Q: Which surface of the target does this binder cover?

A: It covers a mostly helical face of SirA, the sporulation inhibitor of replication protein from Virgibacillus, where aromatic and aliphatic side chains lie among charged ones.

Q: The target sequence is: MDAYSIYWIKEEVAAHYFHKSNLLYHFFKDYRNDLSNDILKKQFNYITRSFPESRLISHIKNYYNNAFMLQFNGSQLIIHQKKTYISLHMDEKQLKFRCNSLQDAEEILFPMLRSFHSNLFITGRNVNNFGWISPIITSNHGNQSEQVLYSFL

The starting minibinder, 92 residues long, is: MADILKFELTVRDEDGEEFTRDVVYKRREDEGDVYYRVIKTEKDEDGVIFGYLYHIDAEDENGNPPLSWIIFALELQGLELLDADVYPIEEE

The two are predicted to dock like this:
């Protein structure tokens, strides 16, 4: 079962790293592997936002309809749909989840997260997958629409 | 290719005070990517760690990393880059 972390990136940082998502991946990998490093710790706090747990829980409860079963246990949540489930753990500075495939996460978890907020960045903890969950919209002189980039392959 | 780069930066804060900061980056290779990771920086009185240049896309025509990452990191801390000297150094 693959394990992932989700970080909420500050808007100006997300815009700057839009085409350089591999740089964010390596940063978070180095951060996880050297938690005593003050330089990495300060950078981590500068580039990330805190998840408001109570607001996120309310959003989750309002998002899922009767086709889903939600099981809350403190900061942990299990989201069931038919025979598939996603286990989610909510921390202040990251969300952690496990899944058998990212297709399951795309069906069950990511749509809810996209409706919560933009600039959510996913990185694998035991796999080399990473990318943006929410689309980043960039304007170019009067144009509003822009492409959404995923780098899961 | 340089293993360690030292950046000697002249910056201006939000109050208009100009001063220098030194930052040292070490080259890393991981999973087919090449990037620079900060390994040493000067601290101010409150311990704020001056930005980082974690990755480079390409070297300039002289083999140096582009300064855009440094400028961005400074701006996150309310600092404007006025001048930069970049050169390789040796690790002891």
């Amino acid at each position: 079962m693959d394990a992932y972390s989700i970080y909420w990136i500050k808007e100006e940082v997300a815009a700057h790293y839009f085409h350089k998502s591999n740089l964010l991946y390596h940063f978070f990998k180095d951060y996880r592997n050297d938690l005593s490093n003050d330089i990495l710790k300060k950078q981590f706090n500068y580039i990330t936002r805190s998840f408001p747990e109570s607001r996120l829980i309310s959003h989750i409860k309002n998002y899922y309809n009767n086709a889903f079963m939600l099981q809350f246990n403190g900061s942990q949540l299990i989201i069931h749909q038919k025979k598939t489930y996603i286990s989610l753990h909510m921390d202040e500075k990251q969300l952690k989840f496990r899944c058998n495939s990212l297709q399951d996460a795309e069906e069950i978890l990511f749509p809810m997260l996209r409706s919560f907020h933009s600039n959510l960045f996913i990185t694998g903890r035991n796999v080399n997958n990473f990318g943006w969950i929410s689309p980043i919209i960039t304007s170019n002189h009067g144009n509003q629409s822009e492409q959404v980039l995923y780098s899961f392959l | 290719m340089a293993d360690i780069l030292k950046f000697e930066l002249t910056v201006r804060d939000e109050d208009g005070e100009e001063f220098t900061r030194d930052v040292v980056y070490k080259r890393r290779e991981d999973e087919g990517d090449v990037y620079y990771r900060v390994i040493k920086t000067e601290k101010d009185e409150d311990g704020v760690i001056f930005g980082y240049l974690y990755h480079i896309d390409a070297e300039d025509e002289n083999g140096n990393p582009p300064l855009s990452w440094i400028i961005f990191a400074l701006e996150l801390q309310g600092l404007e880059l006025l001048d930069a000297d970049v050169y390789p150094i040796e690790e002891e």

What kind of evidence do we have?

A: Every structure and outcome here is a computer prediction of binding, not a measurement.

Q: What does the binder swap Y54->L do?

A: Predicted affinity rises sharply, making this the best design so far. In this loop, tyrosine lies against target F27 and L40, whereas leucine meets target Y17, Q43 and I47. The backbone of binder L53 gains a hydrogen bond to target Q43, and binder L76 reaches target E12. The smaller side chain probably lets the loop seat better.

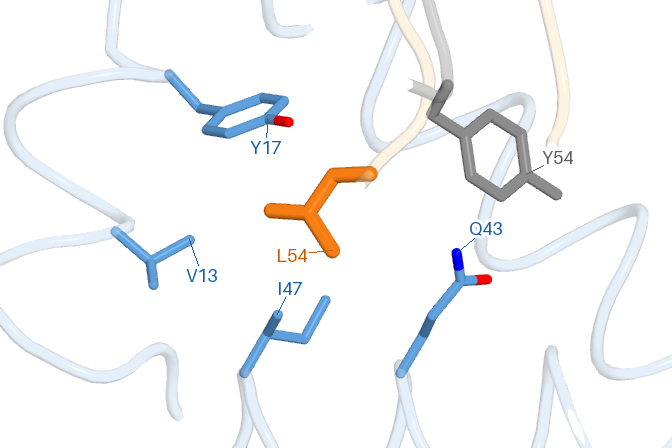
Y54->L near target Y17, Q43 and I47, with the old side chain gray, the new one orange and target residues blue. These views use one predicted model apiece and draw its polar contacts as dashes; the discussion ignores those that don't recur across predictions.

Q: Building on that, what about L54->F with H55->S?

A: The variant ranks lower. Phenylalanine keeps target Y17 and I47 but trades Q43 for L24 and F27. Next door, serine touches target L23 and gives up histidine's contacts with target Y17, H26, F27 and D30. Either swap could be responsible.

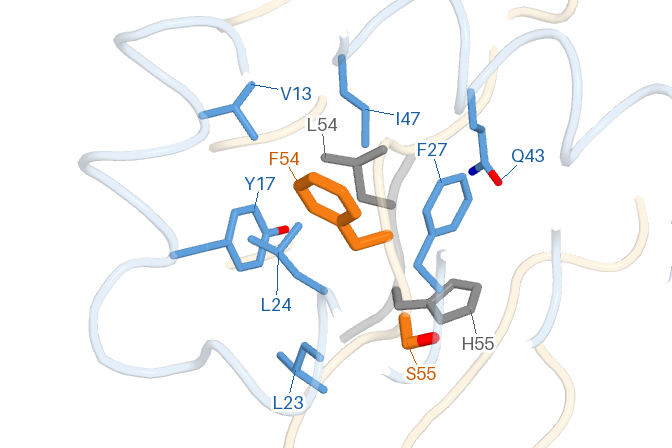
L54->F and H55->S among target Y17, L23, F27 and I47.

Q: And D57->F alone?

A: It is a far poorer predicted binder. The loop aspartate touches target L23 and forms a salt bridge with target K20, while the variant has no reliable placement. A bulky, uncharged ring may be ill suited beside that lysine.

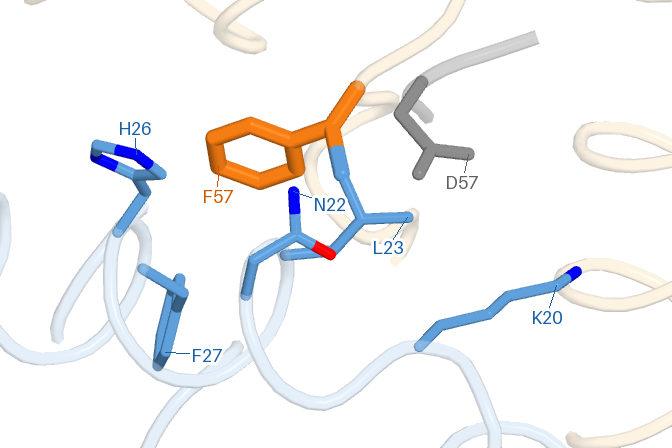
D57->F beside target K20, N22 and L23.

Q: How do K40->L, D57->I and Q77->H fare?

A: They rank far worse, with no dependable binding arrangement. Binder K40, on the third strand, and Q77, on the helix, only graze the target beforehand. That makes the lost charge at 57 a suspect, though the variant does not isolate it.

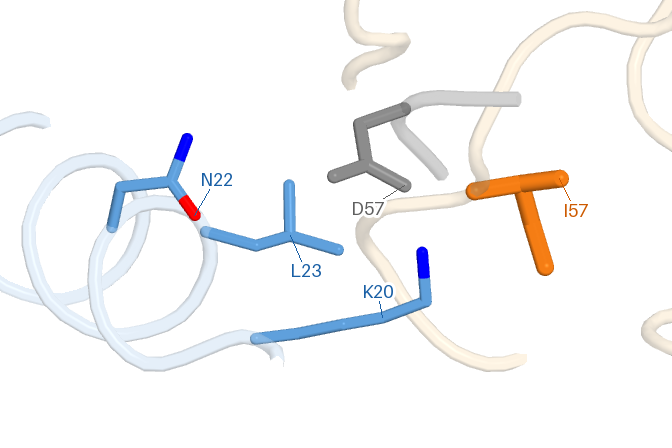
D57->I, overlaid on the earlier pose, near target K20, N22 and L23.

Q: What about the loop swaps E31->M, Y52->L and H55->W?

A: Predicted affinity falls steeply. Methionine loses glutamate's salt bridge to target K29 and hydrogen bond to target Y25. Leucine leaves target Y46, and tryptophan stays against target H26 and F27 but lacks the hydrogen bond to target D30. These losses plausibly add up.

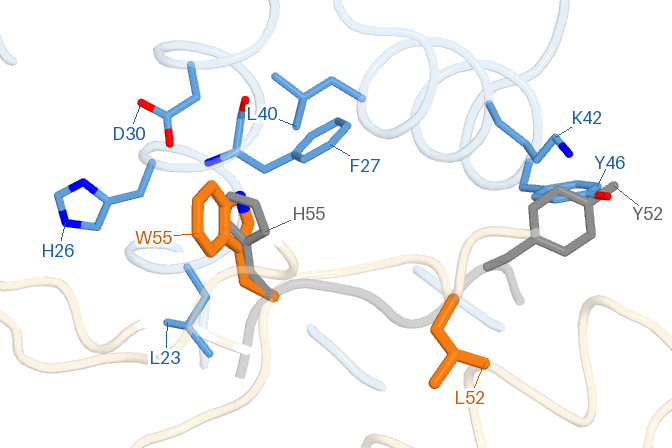
H55->W and Y52->L with target H26, F27, D30 and Y46.

Q: And D30->T, Y35->H and Y52->Q?

A: This variant ranks much lower and cannot be placed with confidence. Beforehand, binder D30 on the second strand pairs with target K29, binder Y35 on the third hydrogen-bonds to target D30, and binder Y52 rests on target Y46. Their shares of the loss cannot be separated.

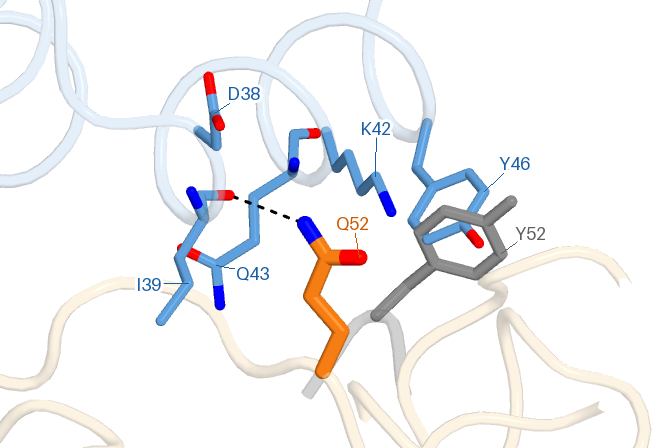
Y52->Q near target K42, Q43 and Y46.

Q: What happens with R37->V and D57->V?

A: Predicted binding is far weaker, and the docking is uncertain. Binder R37, on the third strand, forms salt bridges with target D30 and D34, as binder D57 does with target K20. Valine can supply neither charge.

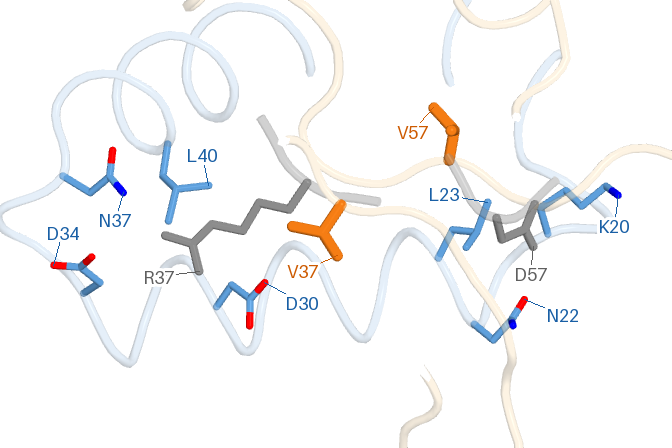
R37->V and D57->V with target K20, L23, D30 and D34.

Q: How does H55->Y do by itself?

A: It ranks far worse, which the contacts do not readily explain. Tyrosine keeps histidine's partners, including the hydrogen bond to target D30, and adds target L23. Binder R37 does lose its salt bridge to target D34, so the larger ring may disturb its surroundings.

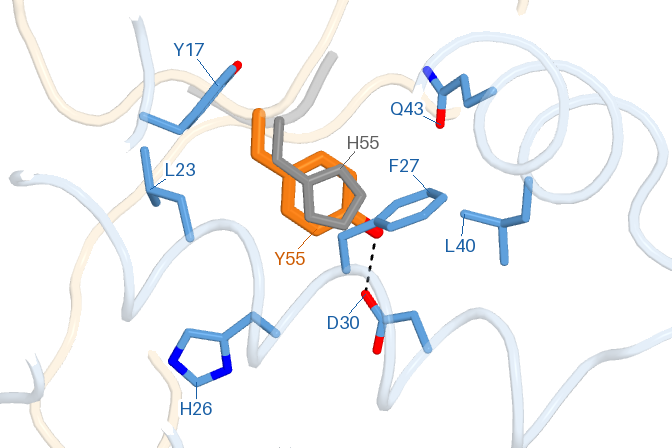
H55->Y among target L23, H26, F27 and D30.

Q: And L54->R with D57->N?

A: The result is a much poorer predicted binder, with no trustworthy pose. Arginine brings charge to leucine's largely nonpolar site by target Y17 and I47, while asparagine removes the charge facing target K20. Both could hurt.

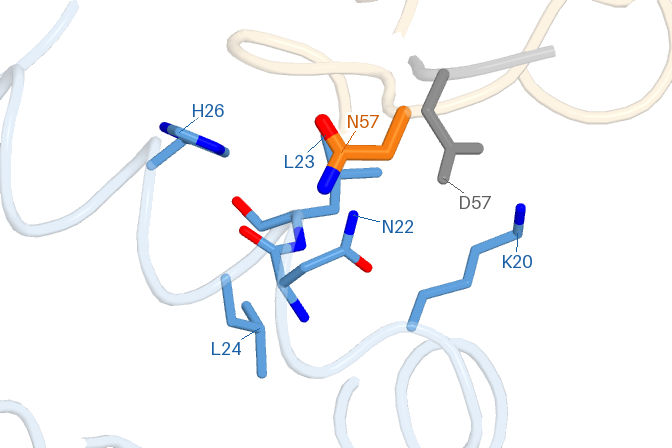
D57->N, overlaid on the earlier pose, beside target K20, N22 and L23.

Q: What do T41->A, K43->E and W69->D do?

A: Predicted affinity rises, and this becomes the best design so far. On the helix, tryptophan's packing against target H16, Y17 and K20 gives way to aspartate's hydrogen bond with H16 and salt bridge with K20, which binder D57 relinquishes. Loop position 43, previously without a steady partner, pairs with target K42, despite the like charge of target D38 nearby. Alanine on the third strand loosens contact with target I39. The new charge pairs may explain the gain, but no swap is isolated.

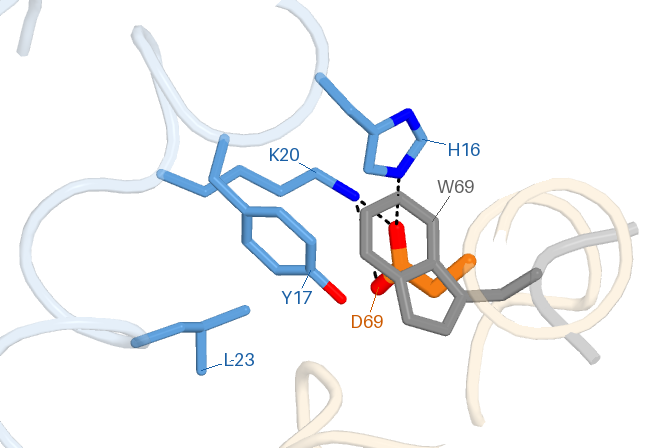
W69->D facing target H16, Y17 and K20.

Q: From there, what about Y35->K?

A: It ranks far lower, and no convincing complex emerges. Tyrosine lies against target L23 and H26 while hydrogen-bonding to target D30. Lysine could in principle pair with that aspartate, but apparently cannot stand in for the ring.

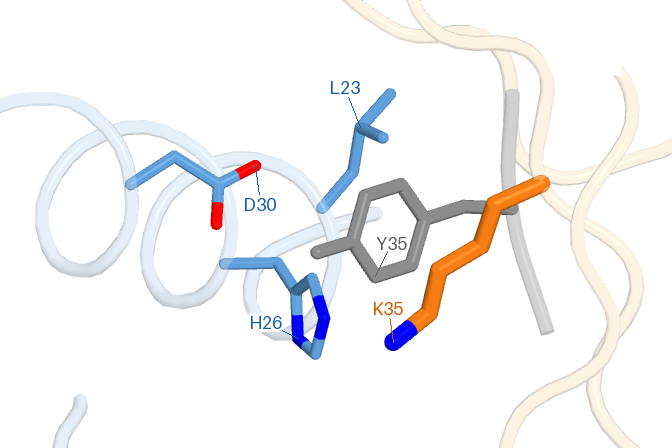
Y35->K near target L23, H26 and D30.

Q: And I49->D with F72->Y?

A: The ranking is about level, so neither is kept. In the loop, aspartate replaces packing against target I39 and K42 with a salt bridge to K42. On the helix, tyrosine retains target H16 but loses E12, V13 and Y17. Gains and losses may cancel.

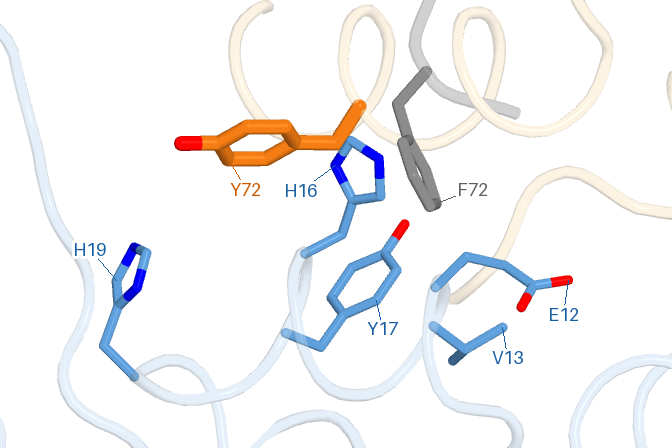
F72->Y beside target E12, V13, H16 and Y17.

Q: How about H55->D and D69->P?

A: Predicted affinity falls. Aspartate only brushes target H26 and F27 and lacks histidine's hydrogen bond to target D30. Proline gives up the polar links to target H16 and K20, and may also strain the helix.

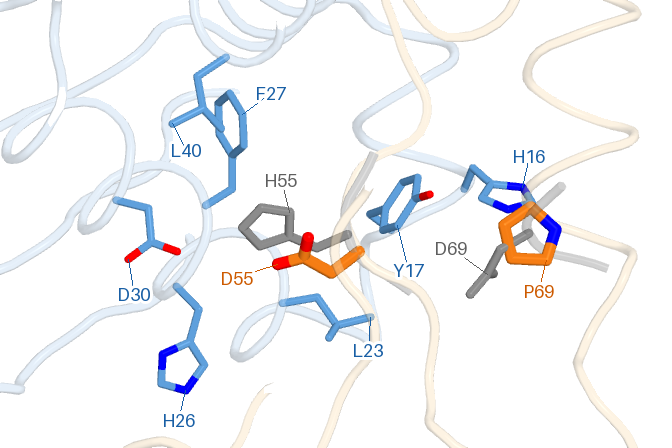
H55->D and D69->P with target H16, Y17, H26 and F27.

Q: What comes of I39->G with Y52->M in the binder?

A: The variant ranks higher and is now the best design so far. Methionine keeps tyrosine's contact with target Y46 and adds K42, perhaps because a flexible chain fits along both. Binder position 39, on the third strand, only skims target I39 before and after. Binder Y35 also gains packing against target D30, while binder R37 leaves target L40. Either swap may contribute.

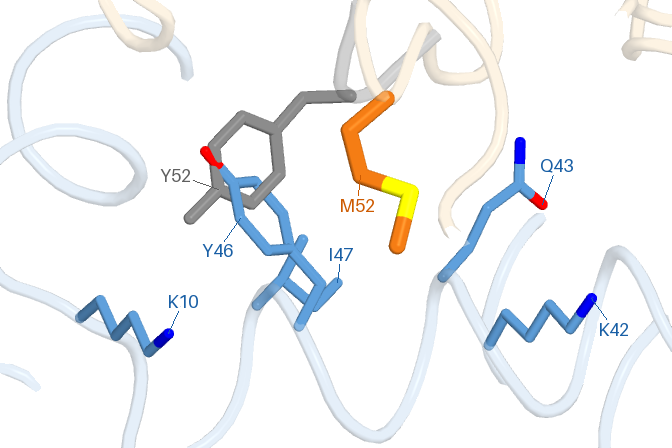
Y52->M near target K42, Q43 and Y46.

Q: On that design, what of E31->R, K40->E and L53->D?

A: They rank much worse. Arginine loses the hydrogen bond to target Y25 and the salt bridge to target K29, a plausible cost of reversing the charge. Binder position 40 stays marginal, and 53 keeps its backbone bond to target Q43, though either swap could act indirectly.

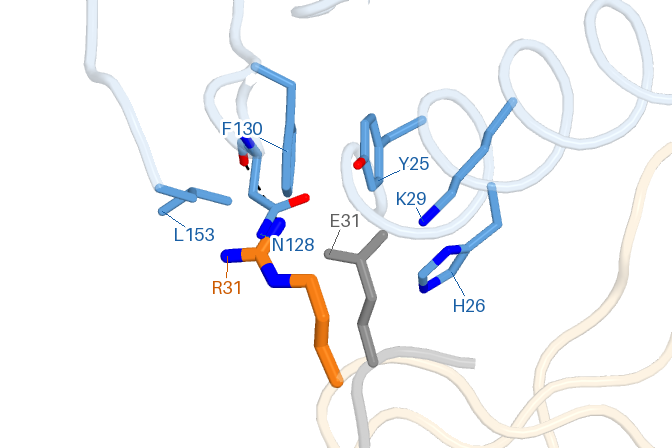
E31->R near target Y25, K29 and N128.

Q: And R37->F, L54->E and D69->G?

A: Predicted affinity drops a long way, leaving the binder's position unresolved. The swaps remove side chains that pair with target D30, D34 and K20, and put an acid where leucine meets target Y17 and I47. Any of these could matter.

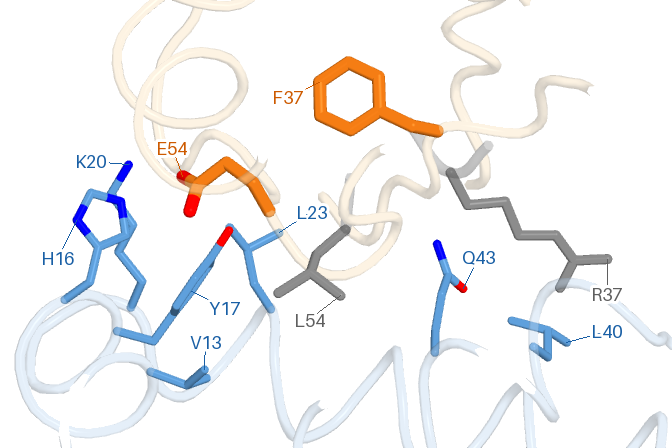
L54->E and R37->F, overlaid on the earlier pose, with target Y17, L40 and Q43.

Q: What does the binder swap D30->Q do?

A: Predicted affinity is essentially unchanged, and the swap is not kept. Glutamine loses the salt bridge to target K29 but still touches it, and hydrogen-bonds to target H26 and D30. Those bonds seem to compensate.

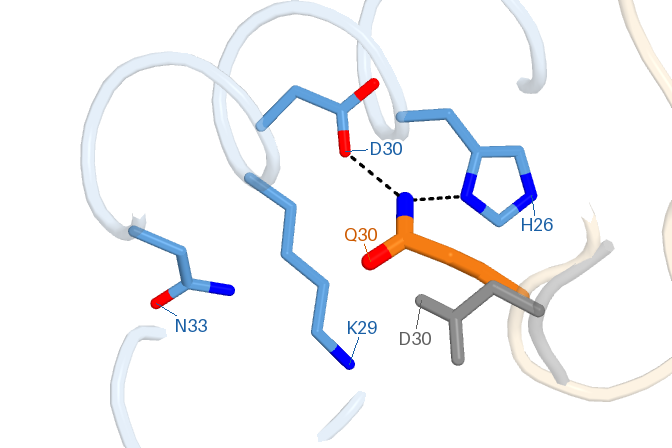
Binder D30->Q facing target H26, K29 and D30.

Q: And R28->I, M52->W and L76->D?

A: This is a far poorer predicted binder. Isoleucine, on the second strand, loses arginine's salt bridge to target D30. Tryptophan keeps target Y46 but trades K42 for E12 and V13. On the helix, leucine lies against target E12 and Y46, whereas aspartate hydrogen-bonds to Y46 but may be repelled by E12.

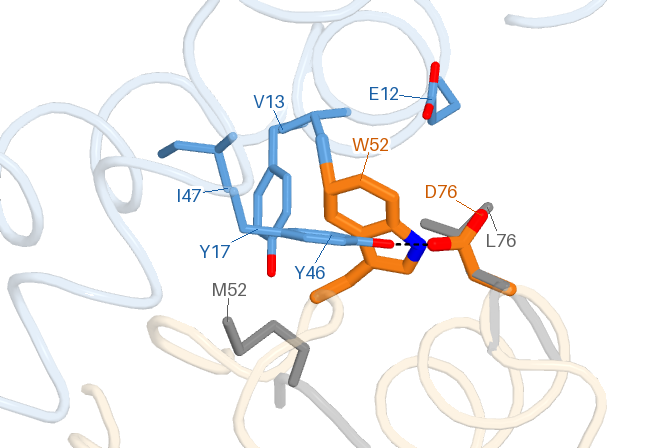
M52->W and L76->D near target E12, V13 and Y46.

Q: Which design ranks best overall?

A: The one carrying Y54->L, T41->A, K43->E, W69->D, I39->G and Y52->M, which ranks far above the start and has a confidently predicted interface.

Its sequence is: MADILKFELTVRDEDGEEFTRDVVYKRREDEGDVYYRVGKAEEDEDGVIFGMLLHIDAEDENGNPPLSDIIFALELQGLELLDADVYPIEEE

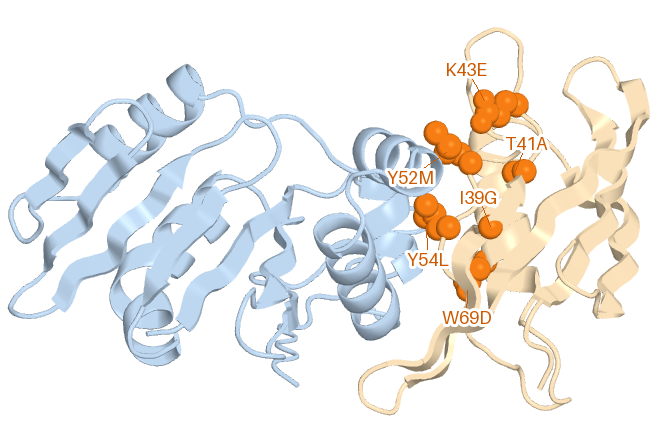
The whole final complex, with the target pale blue, the binder pale orange and side chains that differ from the start as orange spheres.

Q: So what does this target want from a binder?

A: Single swaps give the clearest evidence. The predictions favor leucine at binder 54 against target Y17, Q43 and I47, histidine at 55 and tyrosine at 35 by target H26 and D30, and aspartate at 57 near target K20 and L23.

Combined swaps suggest, less firmly, matching the surrounding charges: binder arginines at 28 and 37 for target D30, with 37 also reaching D34, and acids at 31, 43 and 69 for target K29, K42 and K20 respectively. They also favor methionine at 52 and leucine at 76 against target Y46. Binder position 30 accepts aspartate or glutamine.

The predictions disfavor tyrosine at 54 or 55, lysine at 35 and phenylalanine at 57. Variants that put a charge at 54, or a like charge beside target K29 or E12, also rank far lower, though always with other swaps alongside.